Mutations in a nanobody designed against the lysozyme inhibitor LprI N-terminal domain-containing protein from Betaproteobacteria

Target sequence: MSAEFEYIAVDLDNDQKKLILKLASLWVRDEVTQADLNNNRKKWIRFRKYALSEVAGELAYYLNRSKNAYQSAYLDELIEHLEAYL

Starting nanobody sequence, numbered sequentially along the chain: EVQLVESGGGLVRAGGSLRLSCAASLRSSDLIIVAMGWFRQDPGKEREFVAAIVWSRGRTSYPDSVKGRFTISKDNARNAVYLQMNNLKPEDTAVYYCAVNLLDLDSLSWNWYWGQGTQVTVSS

Predicted complex (target, then binder):
């Protein structure tokens, strides 16, 4: 089975879901991923591997332009968390 | 945008312990807690960083003056942060302020918000 059709389940809290939906909307249009991100009761969010990689890249764009150390730390920790599943 | 409710201060003898608590009530679902922490201030001096916890994975930071004696922790469900202060010294006497860093998703802006402060007094 090709890896491009498989989902990776990622542990995210509801604030992380909101942030991803806001900052990386282009990369999370898959209907399964969208349903998971918009379900406040779901902790394990299913991403296609390519989409998860693109989300991490989009968050890195914001990290590189951040002027606040705590915002930078928050984004860096989230990016590291996502990348650990790749 | 946020209300911070602090508690747990008081008077204690040197060598004693106190536990500070702070809960954030967020006015909007578009606000994300990025970090919470504690600062302290003596009259006439600048606020001193005491402890912070990043809200994503809970990375903590402390200055050398309190490292090993103070422990910050969080409760995500309550939007709360706690400071366990052990082996207290007279130089720990100060007003302790809870602080929260919020990201506003609507404006993509961030701001610090501060509590009213709680007095901690450590007697010899």
């Amino acid at each position: 089975m090709s890896a491009e059709f498989e989902y990776i389940a990622v542990d995210l809290d509801n604030d992380q879901k909101k942030l991803i939906l806001k900052l990386a909307s282009l990369w999370v249009r898959d209907e399964v991923t969208q349903a998971d991100l918009n379900n406040n009761r779901k902790k394990w969010i299913r991403f296609r591997k390519y989409a998860l990689s693109e989300v991490a890249g989009e968050l890195a764009y914001y990290l590189n332009r951040s002027k606040n150390a705590y915002q930078s730390a928050y984004l860096d920790e989230l990016i590291e968390h996502l990348e650990a599943y790749l | 945008e946020v209300q911070l409710v602090e508690s747990g201060g008081g008077l204690v003898r040197a060598g004693g312990s106190l536990r500070l608590s702070c809960a954030a009530s967020l006015r909007s679902s578009d606000l994300i807690i990025v970090a919470m922490g504690w600062f302290r201030q003596d009259p006439g001096k600048e606020r001193e960083f005491v402890a912070a916890i990043v809200w994503s994975r809970g990375r903590t930071s402390y200055p050398d003056s309190v490292k090993g004696r103070f422990t910050i922790s969080k409760d995500n469900a309550r939007n709360a942060v706690y400071l366990q202060m052990n082996n207290l010294k007279p130089e720990d006497t100060a007003v302790y302020y809870c602080a929260v860093n919020l990201l506003d998703l609507d404006s993509l802006s961030w701001n610090w918000y501060w509590g009213q402060g709680t007095q901690v007094t450590v007697s010899s």

All structures and binding outcomes described here were predicted by computation, and none was measured experimentally.

Step 1. The nanobody mutations S56D and G58R, both in CDR2, greatly reduced predicted binding relative to the starting design, the first incumbent. Ser56 had lain against target Tyr74 and hydrogen-bonded to target Glu77, which Gly58 only grazed. No reliable complex emerged. Aspartate may have repelled Glu77, or the loop may have needed the flexibility of glycine.

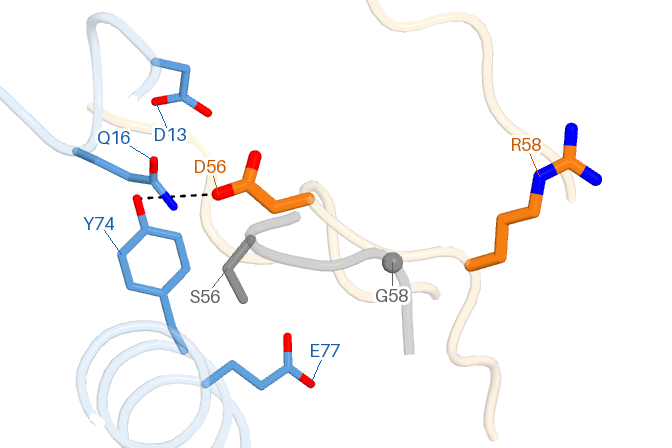
S56D and G58R near target Gln16, Tyr74 and Glu77, with old side chains in gray, new ones in orange and target residues in blue. The close-ups each come from a single predicted structure, whose polar contacts are dashed; a bond that most other predictions lack is treated as absent in the text.

Step 2. Combining I32V in CDR1 with V54N in CDR2 was predicted to be strongly deleterious. Ile32 had rested on target Asp15 and Leu19, and Val54 on target Ala73, Tyr74 and Glu77. The variant could not be placed with confidence, possibly because both mutations removed nonpolar surface from the interface.

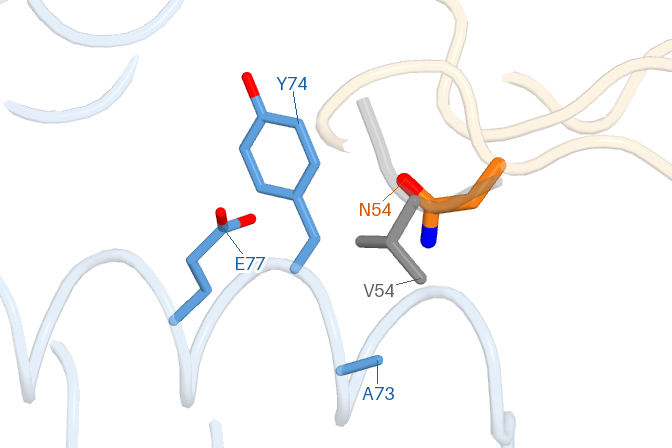
V54N beside target Ala73, Tyr74 and Glu77.

Step 3. With S29G in CDR1 and L103F in CDR3, predicted binding was essentially unchanged. Gly29 kept the hydrogen bond to target Lys18, which came from the backbone and needed no side chain. Phe103 engaged target Leu19 more fully than leucine had, while nanobody Leu108 lost target Leu23. Neither mutation was retained.

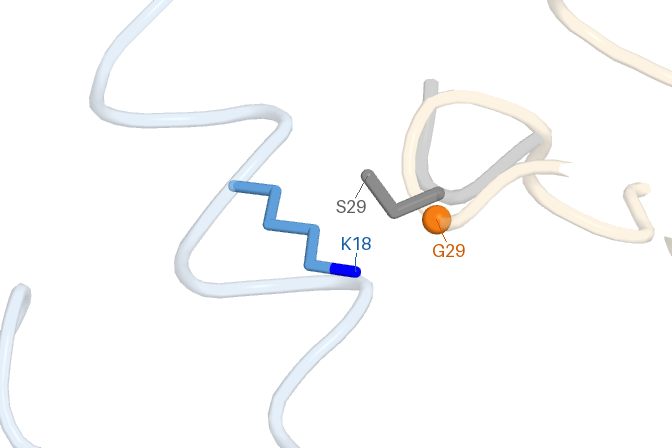
S29G beside target Lys18.

Step 4. S56Y was predicted to strengthen binding, and the variant became the incumbent. Serine had reached only target Tyr74 and Glu77. Tyrosine contacted these along with target Gln16, Leu78 and His81, and hydrogen-bonded to His81 instead of Glu77. The ring probably covered helical surface that serine had left bare. In CDR3, Leu103 settled onto target Leu19 and Leu108 left target Leu23.

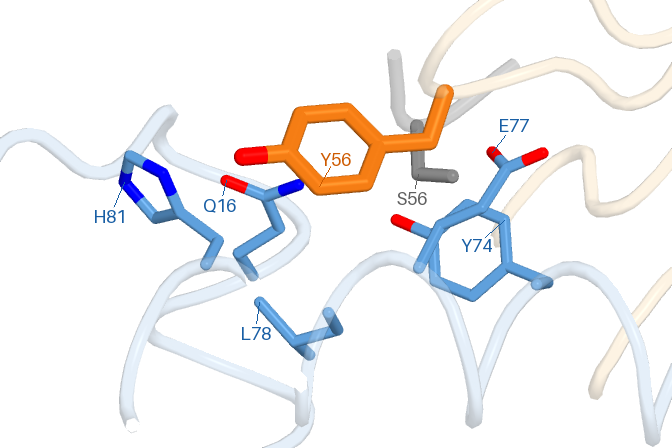
S56Y among target Gln16, Tyr74, Glu77, Leu78 and His81.

Step 5. Predicted binding was sharply reduced by V34A in CDR1 together with Y56I. Alanine kept valine's contact with target Tyr74 but not with Tyr70. Ile56 still touched target Tyr74, Glu77 and Leu78, but lost Gln16 and His81, including the hydrogen bond. Nanobody Ile32 and Leu103 also left target Leu19. New contacts from Arg59, Leu105 and Leu108 apparently failed to compensate.

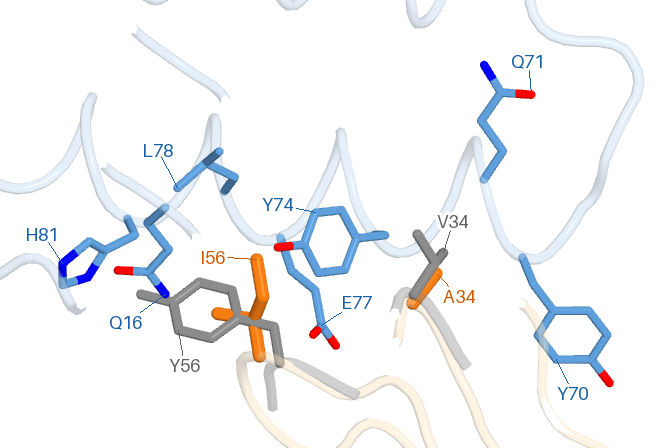
V34A and Y56I with target Gln16, Tyr70, Tyr74, Glu77, Leu78 and His81.

Step 6. The CDR3 pair N101Y and L108I improved predicted binding, and both joined Tyr56 in the incumbent. Asn101 had scarcely reached Asn68 in a target loop, whereas tyrosine lay against both Asn68 and Gln71. Ile108 kept the contact with target Lys22 and recovered the nonpolar Leu23. Either gain could have accounted for the benefit.

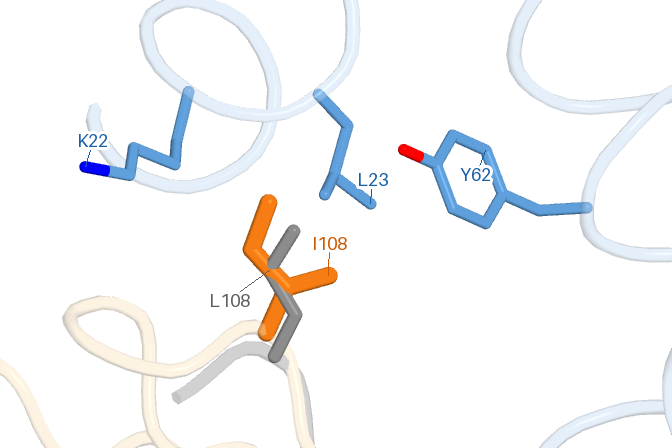
L108I beside target Lys22, Leu23 and Tyr62.

Step 7. S29T was predicted to be neutral and was not adopted. Threonine made the same backbone hydrogen bond to target Lys18 as serine, and its extra methyl group added no contact.

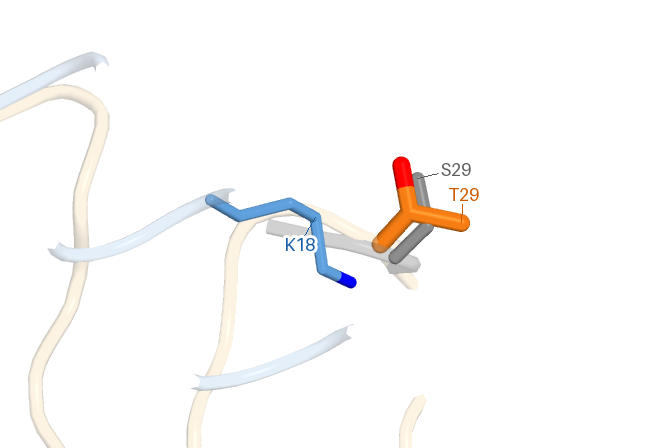
S29T beside target Lys18.

Step 8. R59H in CDR2 left predicted binding about the same, and arginine was kept. In the incumbent, Arg59 formed a salt bridge with target Glu77, which the shorter, mostly uncharged histidine hardly reached. The ion pair thus seemed dispensable, as solvent-exposed ones often are.

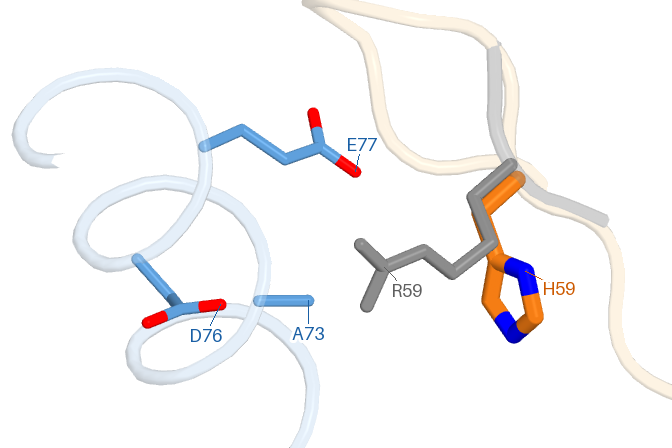
R59H near target Ala73, Asp76 and Glu77.

Step 9. I32V with L103K was predicted to weaken binding severely. Ile32 and Leu103 had both covered target Leu19, with Ile32 also touching target Asp15, and the variant yielded no dependable binding mode. Shortening one side chain and charging the other plausibly disrupted this hydrophobic cluster. I32V had also featured in step 2, but never alone.

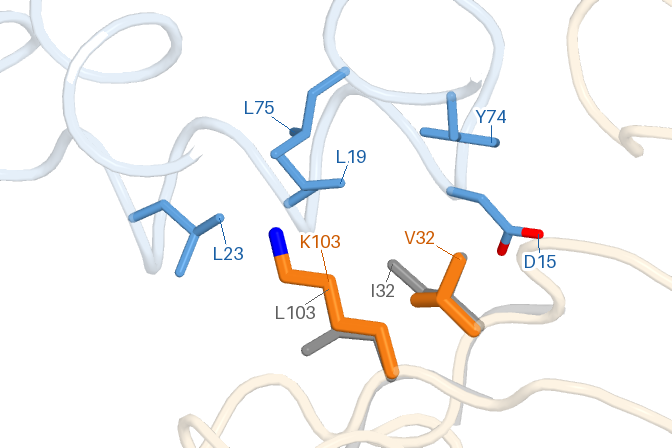
I32V and L103K laid onto the earlier design's pose, near target Asp15, Leu19, Leu23 and Tyr74.

Step 10. Introducing Y101L and L105Y into CDR3 greatly reduced predicted binding. Leu101 exchanged target Asn68 and Gln71 for Tyr70. Tyr105 preserved leucine's contacts with target Lys18 and Lys22 and added a hydrogen bond to the Lys18 backbone. These contacts did not explain so large a loss.

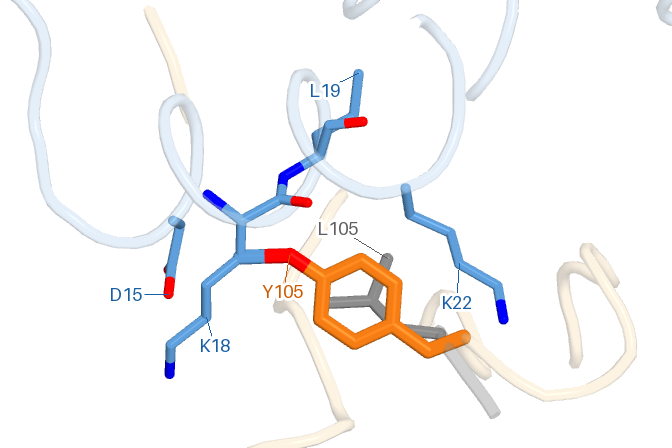
L105Y near target Asp15, Lys18, Leu19 and Lys22.

Step 11. On its own, I32N was predicted to be highly deleterious. Asparagine stayed against target Asp15 and hydrogen-bonded to its backbone and to target Tyr74, but gave up Leu19. Nanobody Val54 and Tyr56 lost target Tyr74 and Leu78, respectively, although Val34 and Tyr101 gained contacts. The new polar bonds seemed a poor substitute for isoleucine's hydrophobic fit.

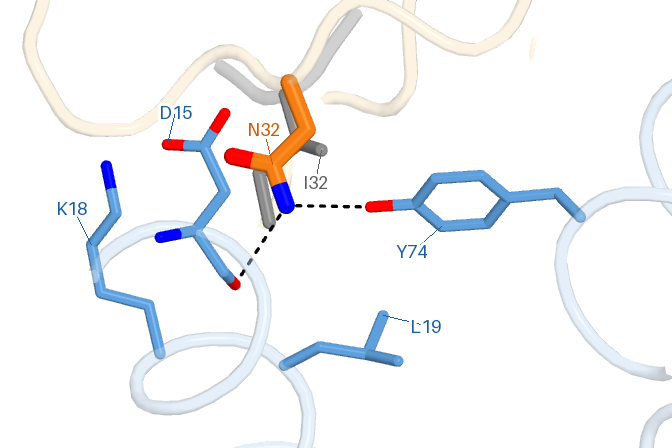
N-for-I replacement I32N among target Asp15, Lys18, Leu19 and Tyr74.

Step 12. The CDR1 mutations I32R and A35V were predicted to weaken binding markedly. Ile32 had contacted target Asp15 and Leu19, and Ala35 had sat against target Tyr70. No convincing complex was obtained. Although arginine might have paired with Asp15, its charge probably suited Leu19 poorly, and valine may have crowded Tyr70.

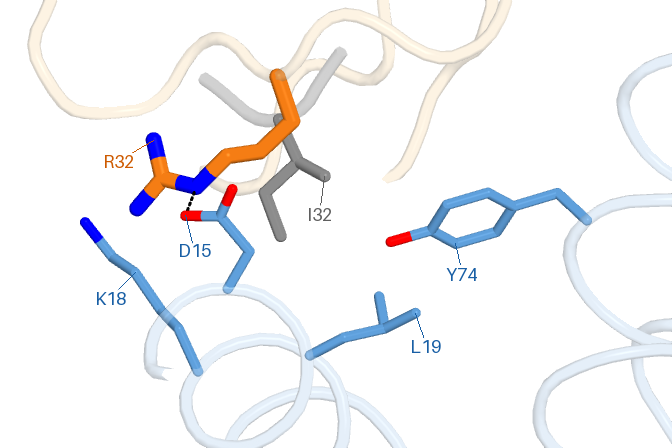
I32R among target Asp15, Lys18, Leu19 and Tyr74.

Step 13. Under V54W and R59T, predicted binding was much reduced. Trp54 kept target Ala73 but traded Tyr74 for Tyr70, and Thr59 made no stable contact. Nanobody Arg57 took over the salt bridge to target Glu77 but lost its hydrogen bonds to Glu77 and His81, while Tyr56 left target Leu78. Since step 8 had tolerated loss of the salt bridge, displacement of CDR2 by the bulky tryptophan was the likelier cause.

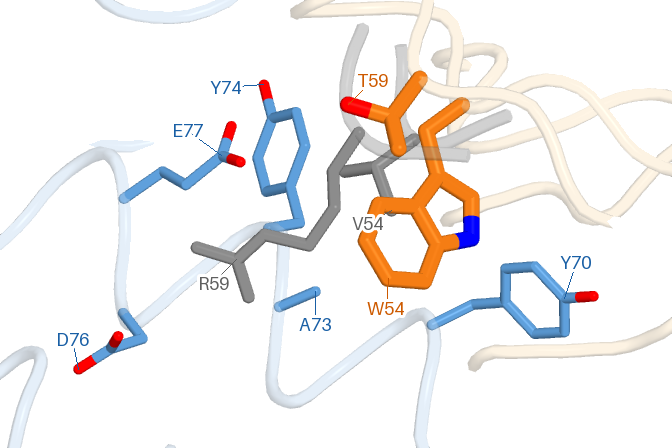
V54W and R59T near target Tyr70, Ala73, Tyr74, Asp76 and Glu77.

Step 14. Y56I with the reversion Y101N was predicted to be deleterious. Ile56 again fell short of target Gln16 and His81, and nanobody Arg57 also lost its hydrogen bond to His81. Asn101 gave up target Gln71 and only brushed Asn68. The milder decline than in step 5 hinted that V34A had contributed there, although the backgrounds differed.

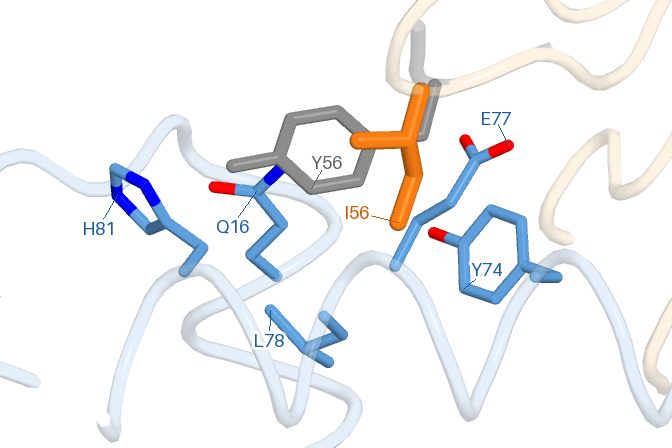
Y56I among target Gln16, Tyr74, Glu77, Leu78 and His81.

Step 15. S29E made no appreciable difference to predicted binding and was set aside. Glutamate kept the backbone hydrogen bond to target Lys18 but formed no salt bridge with it. As with glycine and threonine, the side chain appeared to matter little.

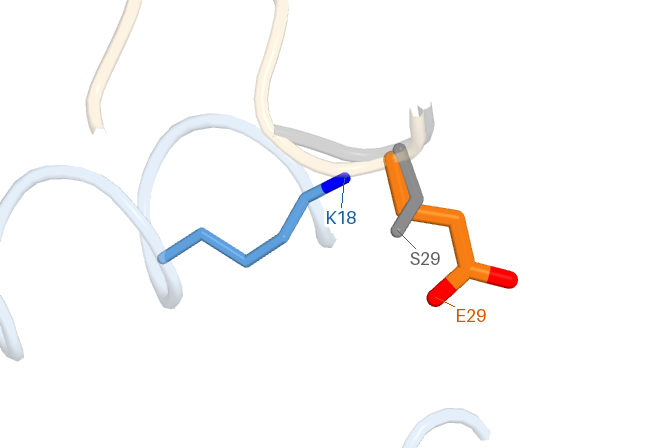
S29E beside target Lys18.

Step 16. R57K in CDR2 with Y101L was predicted to be beneficial, and both entered the incumbent. Lys57 preserved arginine's contact with target Glu77, the backbone hydrogen bond to it and the hydrogen bond to target His81, and it additionally lay against His81. Leu101 left target Asn68 and Gln71 for the ring of Tyr70, a suitable partner for an aliphatic side chain. The two contributions could not be separated, but the presence of Y101L here implicated L105Y in the loss at step 10.

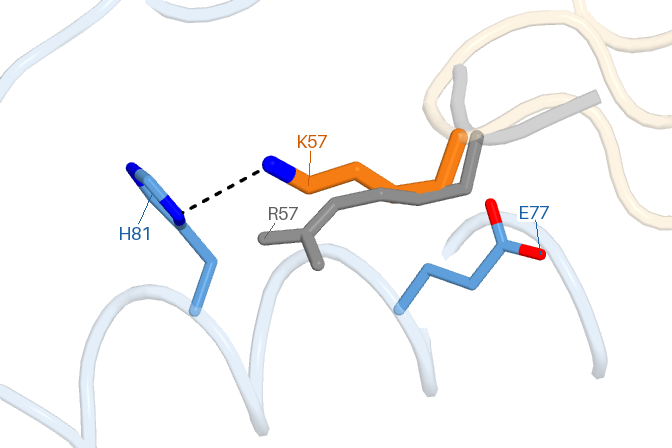
R57K beside target Glu77 and His81.

Step 17. Predicted binding was effectively unaltered by I33V in CDR1, and isoleucine remained. Both side chains made only glancing contact with target Tyr74, so the missing methyl group presumably had little role at the interface.

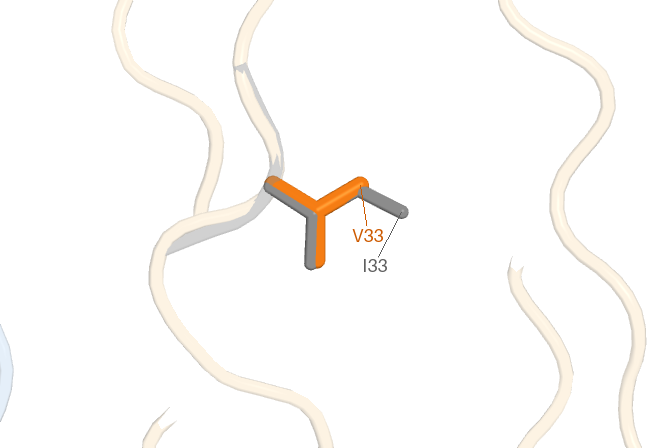
I33V, with no target residue close enough to be drawn.

Step 18. I32Y with Y56H was predicted to weaken binding drastically. Ile32 had contacted target Asp15 and Leu19, while Tyr56 had spanned target Gln16, Tyr74, Glu77, Leu78 and His81. The variant had no trustworthy pose. Tyrosine may have been too large for position 32, and histidine too short and polar for position 56.

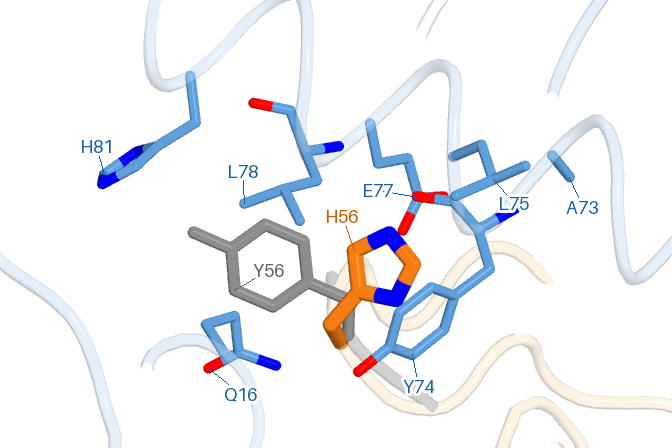
I32Y and Y56H variant laid onto the earlier design's pose, showing Y56H near target Gln16, Tyr74, Glu77, Leu78 and His81.

The best design was the incumbent from step 16, which differed from the start by S56Y, R57K, N101L and L108I. Its predicted binding was greatly improved over the start, and its interface was modelled with confidence.

Final nanobody sequence: EVQLVESGGGLVRAGGSLRLSCAASLRSSDLIIVAMGWFRQDPGKEREFVAAIVWYKGRTSYPDSVKGRFTISKDNARNAVYLQMNNLKPEDTAVYYCAVLLLDLDSISWNWYWGQGTQVTVSS

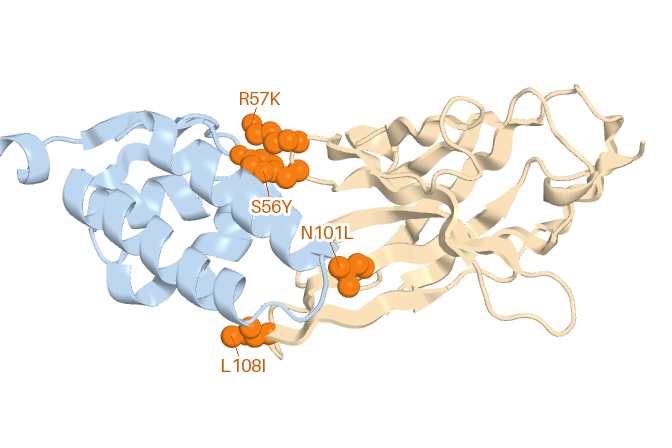
The final complex, with the target in pale blue, the nanobody in pale orange and side chains differing from the start as orange spheres.

Overall, the predictions favored close, largely nonpolar coverage of the target's helices. The clearest requirements were tyrosine at nanobody position 56, spanning target Tyr74, Leu78 and His81 and hydrogen-bonding to the last, and isoleucine at 32, against target Leu19. Every variant that replaced Ile32 fared far worse, although only asparagine was tested alone.

Evidence from paired mutations also favored valine at 34 and 54 against target Tyr74, and alanine at 35 and leucine at 101 against target Tyr70. It likewise supported aliphatic residues at 103, 105 and 108 along target Lys18, Leu19, Lys22 and Leu23, and lysine at 57 beside target Glu77 and His81. Nanobody positions 29, 33 and 59 tolerated modest changes, as did 103 with phenylalanine. The predictions argued against polar or charged side chains facing target Leu19, an acid near target Glu77, and bulky aromatics at 32, 54 or 105. Additional hydrogen bonds did not by themselves improve predicted binding.